# A nanobody against the helical face of TusA

This site on TusA, a sulfur carrier protein from Gammaproteobacteria, sets exposed phenylalanine, leucine and methionine side chains among charged ones on a mostly helical surface. A binder has to cover the greasy parts without stranding a charge away from water or a partner. All structures and binding changes here are a model's predictions, not observations.

Target sequence: MSDHNQVLDTQGLYCPEPVMMLHGVVRKMAPGEVVKIIATDPSTERDIPKFCNFLGHPLVKQEHDGELYYYWVQKKVS

Starting nanobody: QVQLVESGGGLVQAGDSLRLSCAASGLISGIAIMGWFRQAPGREREFVASIFVGNGETYGTDSVKGRFAISRDNAKNTMYLQMNSLKPEDTAVYYCAALSISRYSPAEDYWGQGTQVTVSS

Predicted complex (target, then binder):
Amino acid sequence: MSDHNQVLDTQGLYCPEPVMMLHGVVRKMAPGEVVKIIATDPSTERDIPKFCNFLGHPLVKQEHDGELYYYWVQKKVS
Amino acid sequence: QVQLVESGGGLVQAGDSLRLSCAASGLISGIAIMGWFRQAPGREREFVASIFVGNGETYGTDSVKGRFAISRDNAKNTMYLQMNSLKPEDTAVYYCAALSISRYSPAEDYWGQGTQVTVSS
């Protein structure tokens, strides 16, 4: 089983754009679904966890590989 | 700098209602989301509810669904948490919080000092 249901590519974008795109995607997801976000803006390391915390959506995993940042965000199971 | 001041906490009995208020002041133009969190003794702080400043969209944790309602008065820069059908497990310190999100700066979170809510059986 894949560790995500869809991918959101925000490479080359800067805050707040990756965060706002994440919000747009998660709003349309079913509860429990996971989006994998790819980013290049280092600010996302602070911004995405805080944003998830304020919406109650779990940040289930994150990775940093070279210039790329990866976040797995799960829409809260109702 | 943003300052958040909670009010409305207290001691109530199970089944009672209580309304918490959070007044925001300072450099508030960048605040995108406001929310309520709570922390019971010996537990981690947990998300309760949040509201988007721009469009009024709300989110809430399942354990309070149907009992708590978050709202905001834009003119007064004040957020509210209406808590109905209170249960002893709702006993906690309730924190007002705000998240700023703006172009060209990292997100910053701001927290109030907390207000105690105690629900007796």

Numbering runs sequentially along each chain, not by an antibody scheme. All substitutions are in the binder. Each mutant is made from, and compared with, the template, meaning the best design so far.

## The aromatic patch and its rim

From what the model says, L99P likely diminishes binding greatly. In the template, L99 of CDR3 rests against the target's K50 and F54, whereas the mutant cannot be placed with confidence. Proline has less reach and no backbone NH, so it may both uncover the patch and distort the loop.

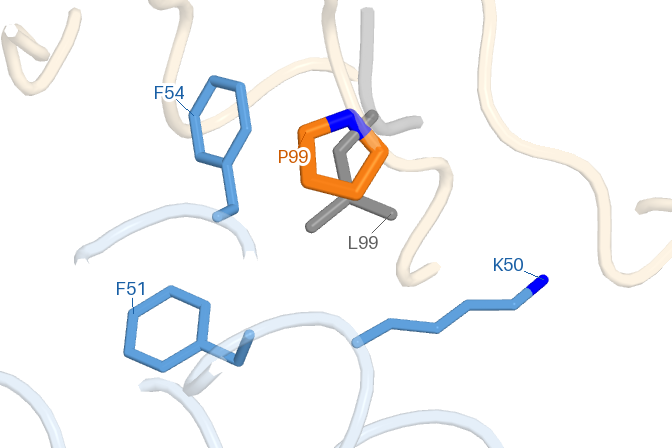
L99P beside target K50, F51 and F54, with the old side chain gray, the new one orange and target residues blue. Dashes in these pictures mark polar contacts in a single prediction; the text follows the consensus of the predictions, so the two can differ.

Assuming the binder acquires I33Q and D109G, the modelled complex will be far less stable. I33 of CDR1 covers the target's F51 and F54, while D109 of CDR3 lies against F54 and forms a salt bridge with target K50. No reliable pose emerges. A polar amide on the rings and the loss of a charge partner could each be responsible.

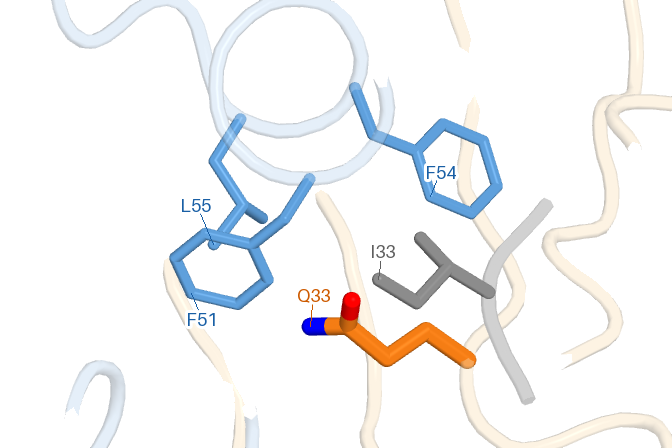
I33Q with target F51, F54 and L55.

The predicted affinity of the L99W, S102G variant falls sharply, and its pose is uncertain. Tryptophan may be too bulky for leucine's place by target K50 and F54. S102 only grazes the target's C15 and P16, but glycine could loosen CDR3, so the cause stays open.

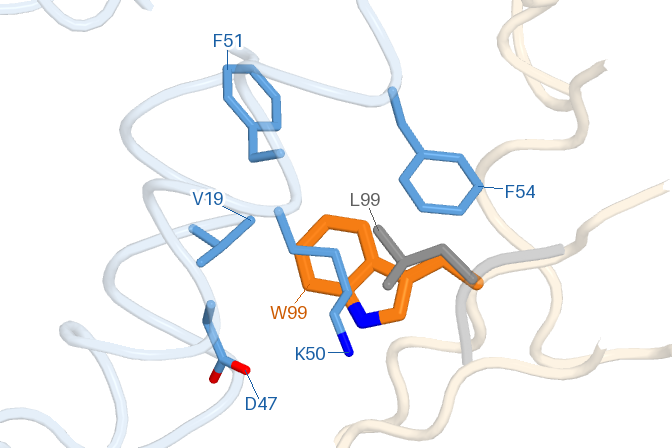
L99W among target V19, D47, K50, F51 and F54.

If E108I and D109N are applied, binding is expected to go far down. These CDR3 carboxylates pair with the target's R46 and K50, respectively, and the mutant has no dependable pose. Asparagine keeps roughly the shape of aspartate, but neither replacement can offset a positive charge.

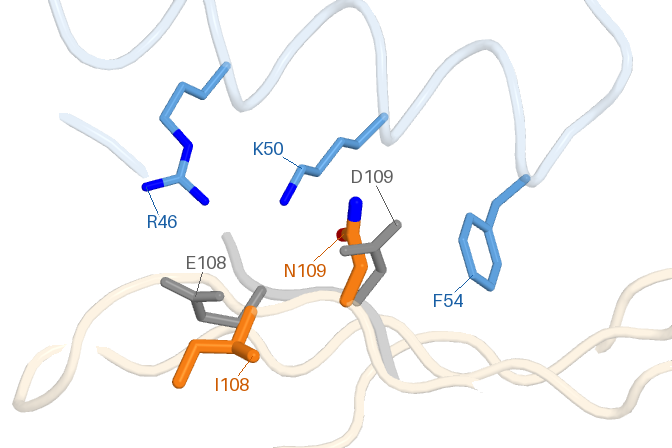
E108I and D109N laid onto the template's pose, near target R46, K50 and F54.

According to the model, F52V with A97L likely weakens binding severely. F52 of CDR2 spans the target's H23, F51 and L55, and A97, at the base of CDR3, meets target F54. The mutant's placement is unresolved. Valine may leave a gap or leucine may crowd the ring, and the pair does not separate these possibilities.

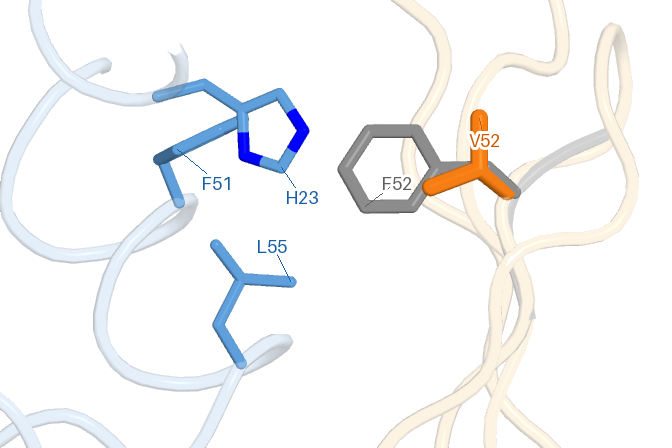
F52V laid onto the template's pose, with target H23, F51 and L55.

With S50L and Y104T, the complex is predicted to be much less stable, and no convincing pose is found. The binder's S50, in CDR2, hydrogen-bonds to the backbone of target F54, which a leucine side chain cannot do. Y104 of CDR3 merely brushes target C15, though it might also support its own loop.

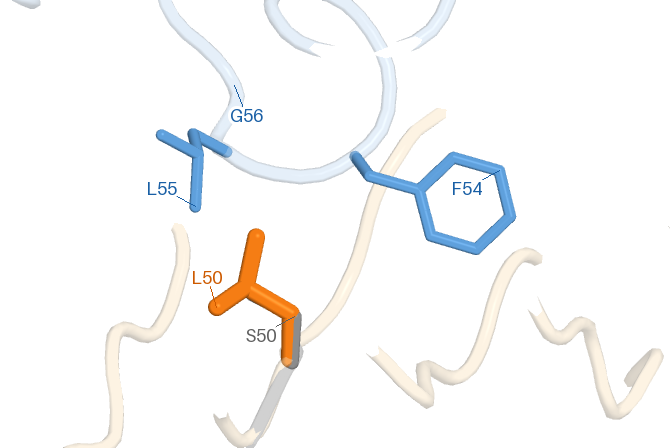
S50L laid onto the template's pose, beside target F54, L55 and G56.

## Between the target's helices

The Y59I, L99I variant's computed affinity decreases. I59 in CDR2 keeps the tyrosine's contacts with target H23 and L55, and I99 adds target F51 to K50 and F54. The binder's A107 gains a backbone hydrogen bond to K50 but leaves target D47, and its F52 loses F51. These exchanges do not clearly explain the decline.

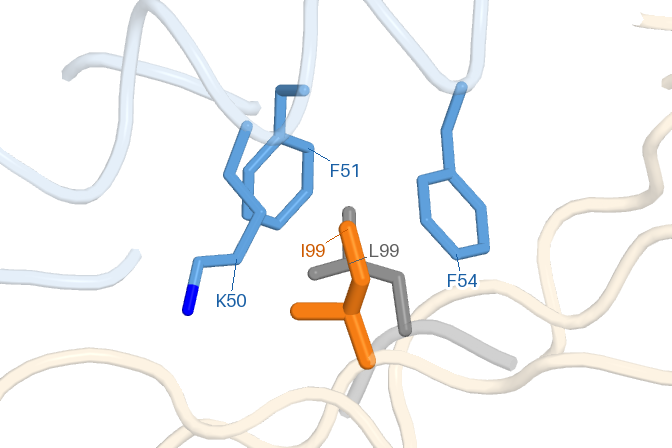
L99I against target K50, F51 and F54.

If S50Y and F52M are introduced, predicted binding goes down. Y50 gives up the serine's bond to the target's F54 backbone, instead hydrogen-bonding to target H23 and lying against it and L55. M52 keeps H23 but trades target F51 and L55 for M20. The binder's F47 loses target F54 and G56, and its Y59 loses H23. New CDR3 contacts with target V19 and K50 apparently do not compensate.

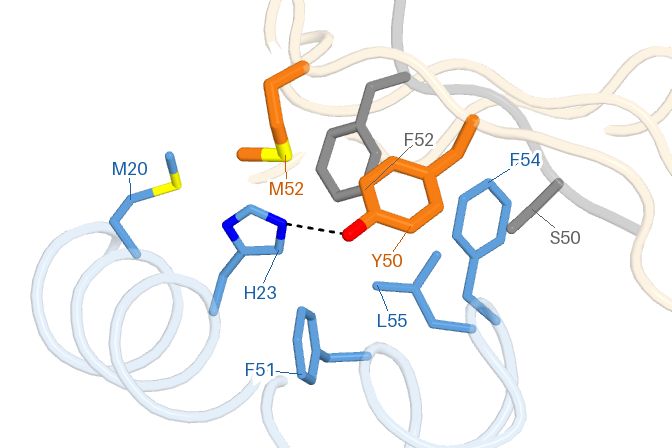
S50Y and F52M with target M20, H23, F51, F54 and L55.

The model suggests that E57D likely diminishes binding. This CDR2 residue keeps its hydrogen bond to target H23 and its salt bridge with target R27, but now leans on H23 instead of R27. Aspartate is a methylene shorter, so it may make the same pairings with poorer geometry.

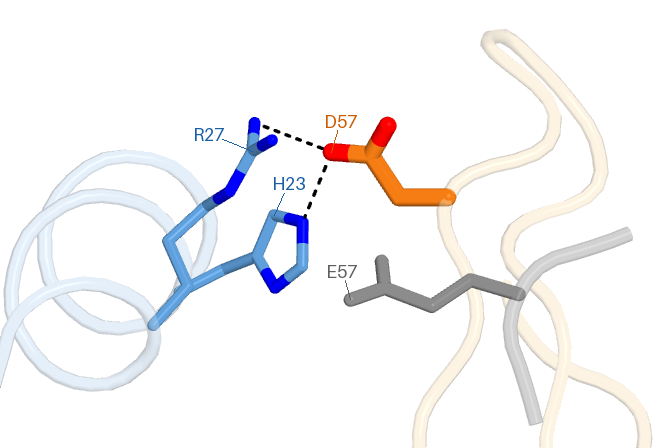
E57D with target H23 and R27.

Assuming the binder takes I33T, the predicted complex will be less stable. Threonine still touches target F54 but exchanges F51 for L55. The binder's F52 also loses F51, and its S50 and E57 lose their hydrogen bonds, despite added contacts with target M20 and R27. A smaller, more polar side chain seems to cover the aromatic patch less well and unsettle its neighbours.

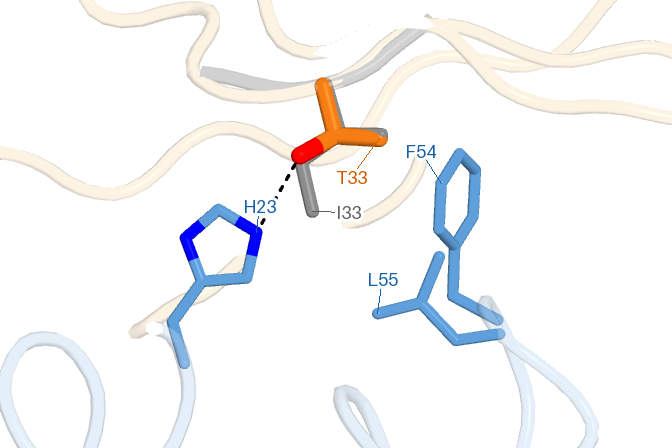
I33T with target H23, F54 and L55, the old binder laid onto the new pose.

## Around the target's K50 and F54

The R103Y, D109K variant's affinity is predicted to drop steeply, with no trustworthy pose. Tyrosine cannot keep the salt bridge from CDR3's R103 to target E17, and lysine puts a positive charge where D109 meets target K50. Repulsion is plausible, but its share of the loss is unknown.

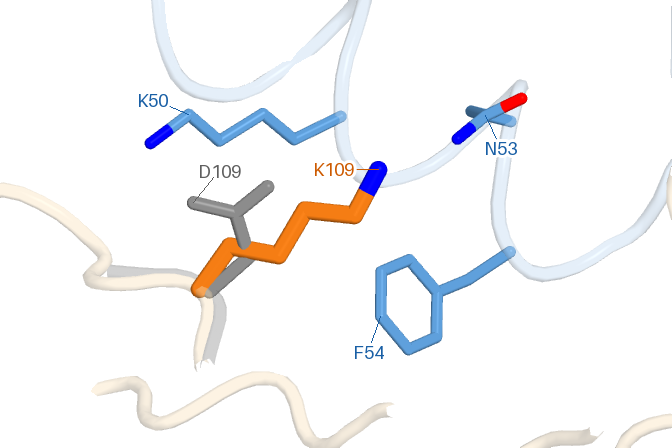
D109K laid onto the template's pose, near target K50, N53 and F54.

If A97Q alone is applied, modelled binding goes far down and the pose becomes uncertain. Alanine offers just a methyl group to target F54. There is probably little room here for a long polar side chain, and crowding would also fit the earlier mutant containing A97L.

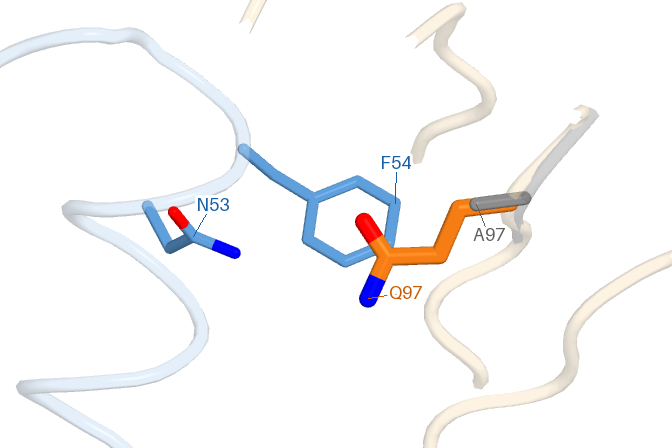
A97Q laid onto the template's pose, beside target N53 and F54.

Going by the model, E57R with D109F likely diminishes binding a great deal. Both salt bridges, to target R27 and K50, lose their acidic partner, and the mutant finds no settled position. Arginine would face a like charge, while phenylalanine might suit target F54 but cannot neutralize the lysine.

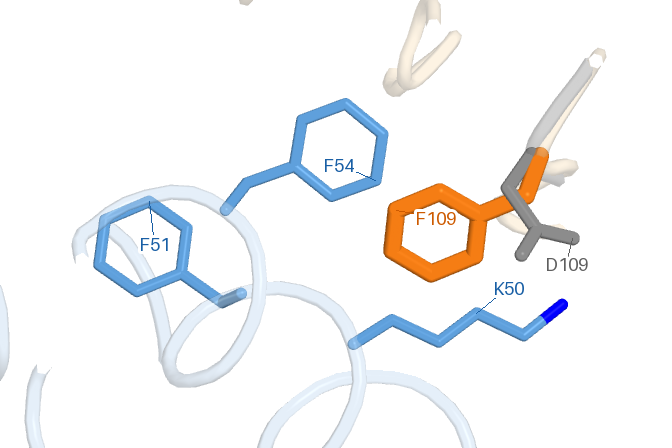
D109F laid onto the template's pose, with target K50, F51 and F54.

Given A107L and D109I, the complex is expected to be less stable. L107 in CDR3 keeps alanine's backbone hydrogen bond and contact with target D47, and extends both to K50. I109 retains target F54 but loses K50 and the salt bridge. The pose shifts: the binder's I33 moves from F51 and F54 to target H23, and its F47 leaves F54. The added hydrophobic bulk may not repay the lost charge pair. The starting design remains the template.

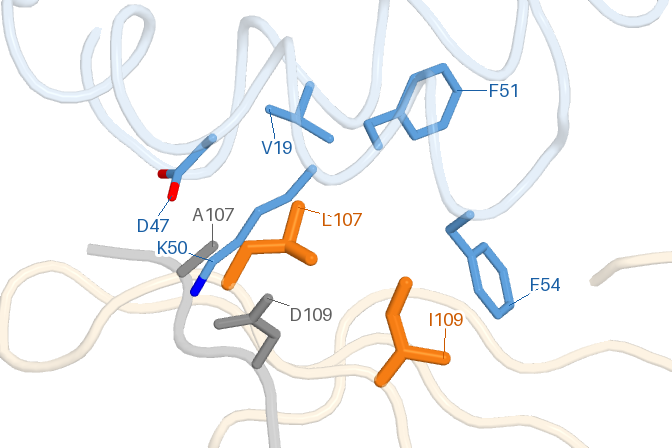
A107L and D109I among target V19, D47, K50, F51 and F54.

The A97V, A107S variant's computed affinity decreases greatly, and its pose is unreliable. Serine could in principle keep A107's backbone bond to target D47, whereas valine adds a branch next to target F54. Crowding at binder position 97 is again a reasonable suspect, though not isolated here.

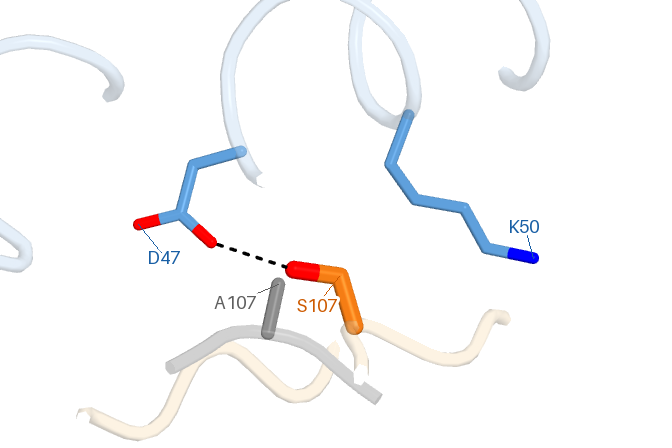
A107S with target D47 and K50.

## The CDR3 tip and the neighbouring loops

If I101L and S105R are applied, predicted binding goes up. I101 sits against target P16, while L101 lightly touches P16, V19 and M20. R105 just reaches target C15, where serine has no steady contact. The binder's Y104 gains target Y14, and its A107 gains a backbone hydrogen bond to target K50. Since the new side chains touch so little, the benefit may come from a resettled CDR3. This mutant becomes the template, with both substitutions.

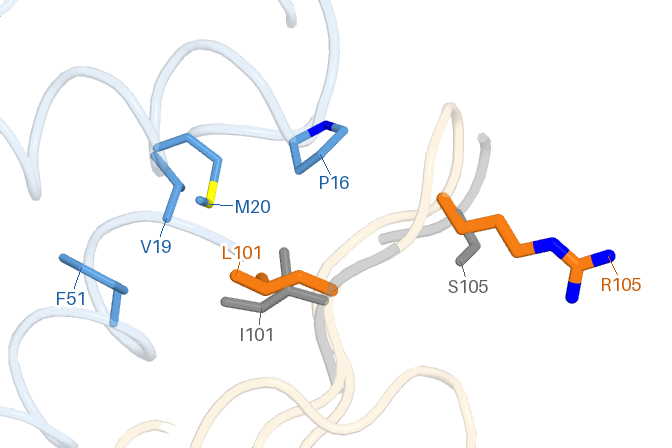
I101L and S105R with target P16, V19, M20 and F51.

From what the model says, F52I likely enhances binding. Isoleucine gives up the ring's contacts with target H23, F51 and L55 and meets M20 instead. The pose shifts, bringing the binder's I33 to H23, its framework F37 to L55 and its E44 into a salt bridge with target K76. Meanwhile F37 loses target N53, and binder F47 loses target F54 and G56. Removing the ring may let the whole nanobody seat better. The earlier valine and methionine each came with a second substitution, so they do not test this cleanly. F52I joins the template.

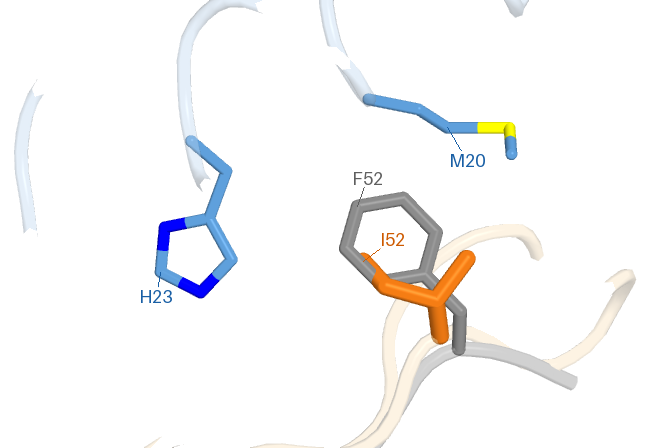
F52I with target M20 and H23, the old binder laid onto the new pose.

Assuming the binder acquires G30H and Y104S, the modelled complex will be more stable. Position 30 in CDR1 has no steady target contact before or after. Y104 has none in the current template, and S104 only skims target R46, but the binder's R103 gains a backbone hydrogen bond to R46. The smaller residue may let the loop approach, although neither substitution can be credited alone. Both are carried forward.

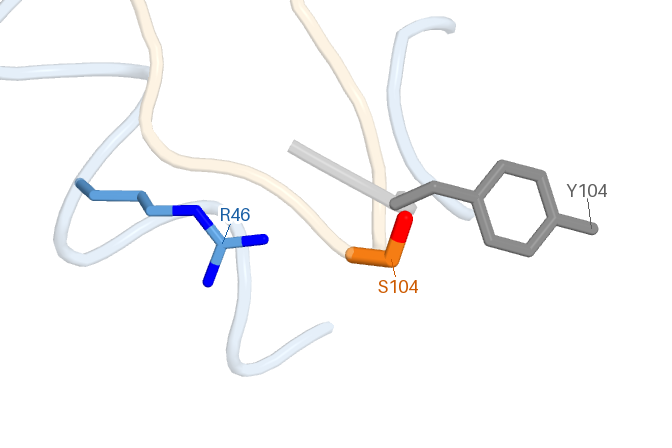
Y104S near target R46.

The I52F, R105S variant's predicted affinity decreases sharply. The restored phenylalanine leaves target M20 for H23, F51 and L55, and position 105 loses its backbone hydrogen bond to target R46, only grazing C15. The pose shifts back toward the earlier arrangement: binder I33 and F47 regain target F54 but lose H23 and R27, respectively. This agrees with the predicted benefit of F52I alone, though R105S may contribute. The template is unchanged.

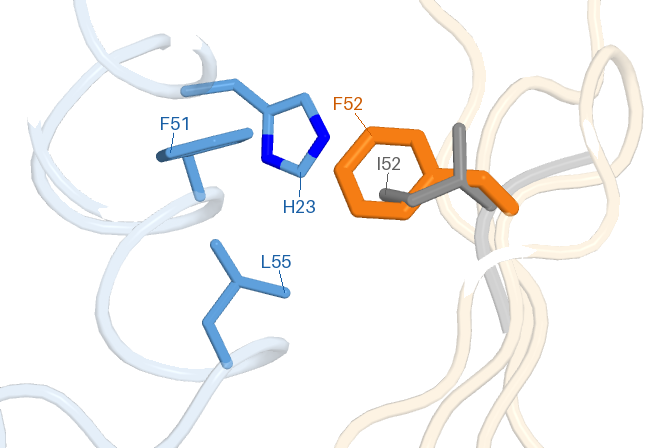
I52F with target H23, F51 and L55, the old binder laid onto the new pose.

## The complete interface

The best design carries G30H, F52I, I101L, Y104S and S105R. It is predicted to bind far better than the start, with a confidently modelled interface.

Final nanobody: QVQLVESGGGLVQAGDSLRLSCAASGLISHIAIMGWFRQAPGREREFVASIIVGNGETYGTDSVKGRFAISRDNAKNTMYLQMNSLKPEDTAVYYCAALSLSRSRPAEDYWGQGTQVTVSS

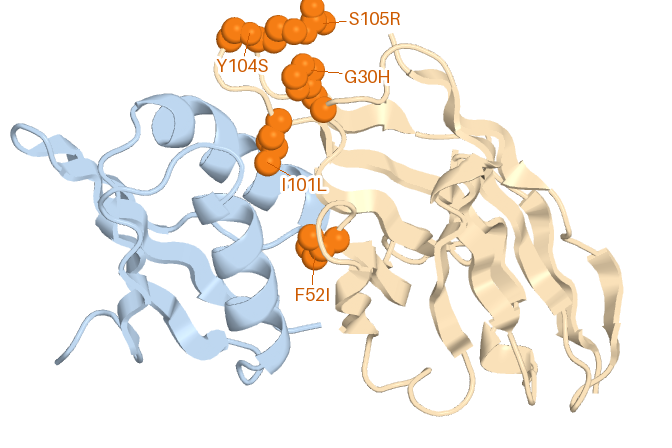
The final complex, with the target pale blue, the binder pale orange and side chains that differ from the start as orange spheres.

The predictions favor a close hydrophobic cover for the target's F51, F54 and L55, supplied by the binder's I33, L99 and small A97, with framework F37, F47 and W111. They favor isoleucine over phenylalanine at binder position 52, facing target M20. In that pose, the binder's S50 hydrogen-bonds to target H23, and its Y59 lies along H23, G24 and R27.

At the rim, they favor an acid at binder position 109 opposite target K50. Every mutant lacking it fares worse, although each has another substitution too. The binder's L101 covers target P16 and V19, while the backbone of its residues 102, 103 and 105 hydrogen-bonds to target R46, so loop shape probably matters as much as side-chain identity there.

The predictions argue against proline at binder position 99, a polar residue at 33 and added bulk at 97. They also disfavor shortening E57 in the starting pose and, less directly, placing positive charges opposite the target's R27 or K50.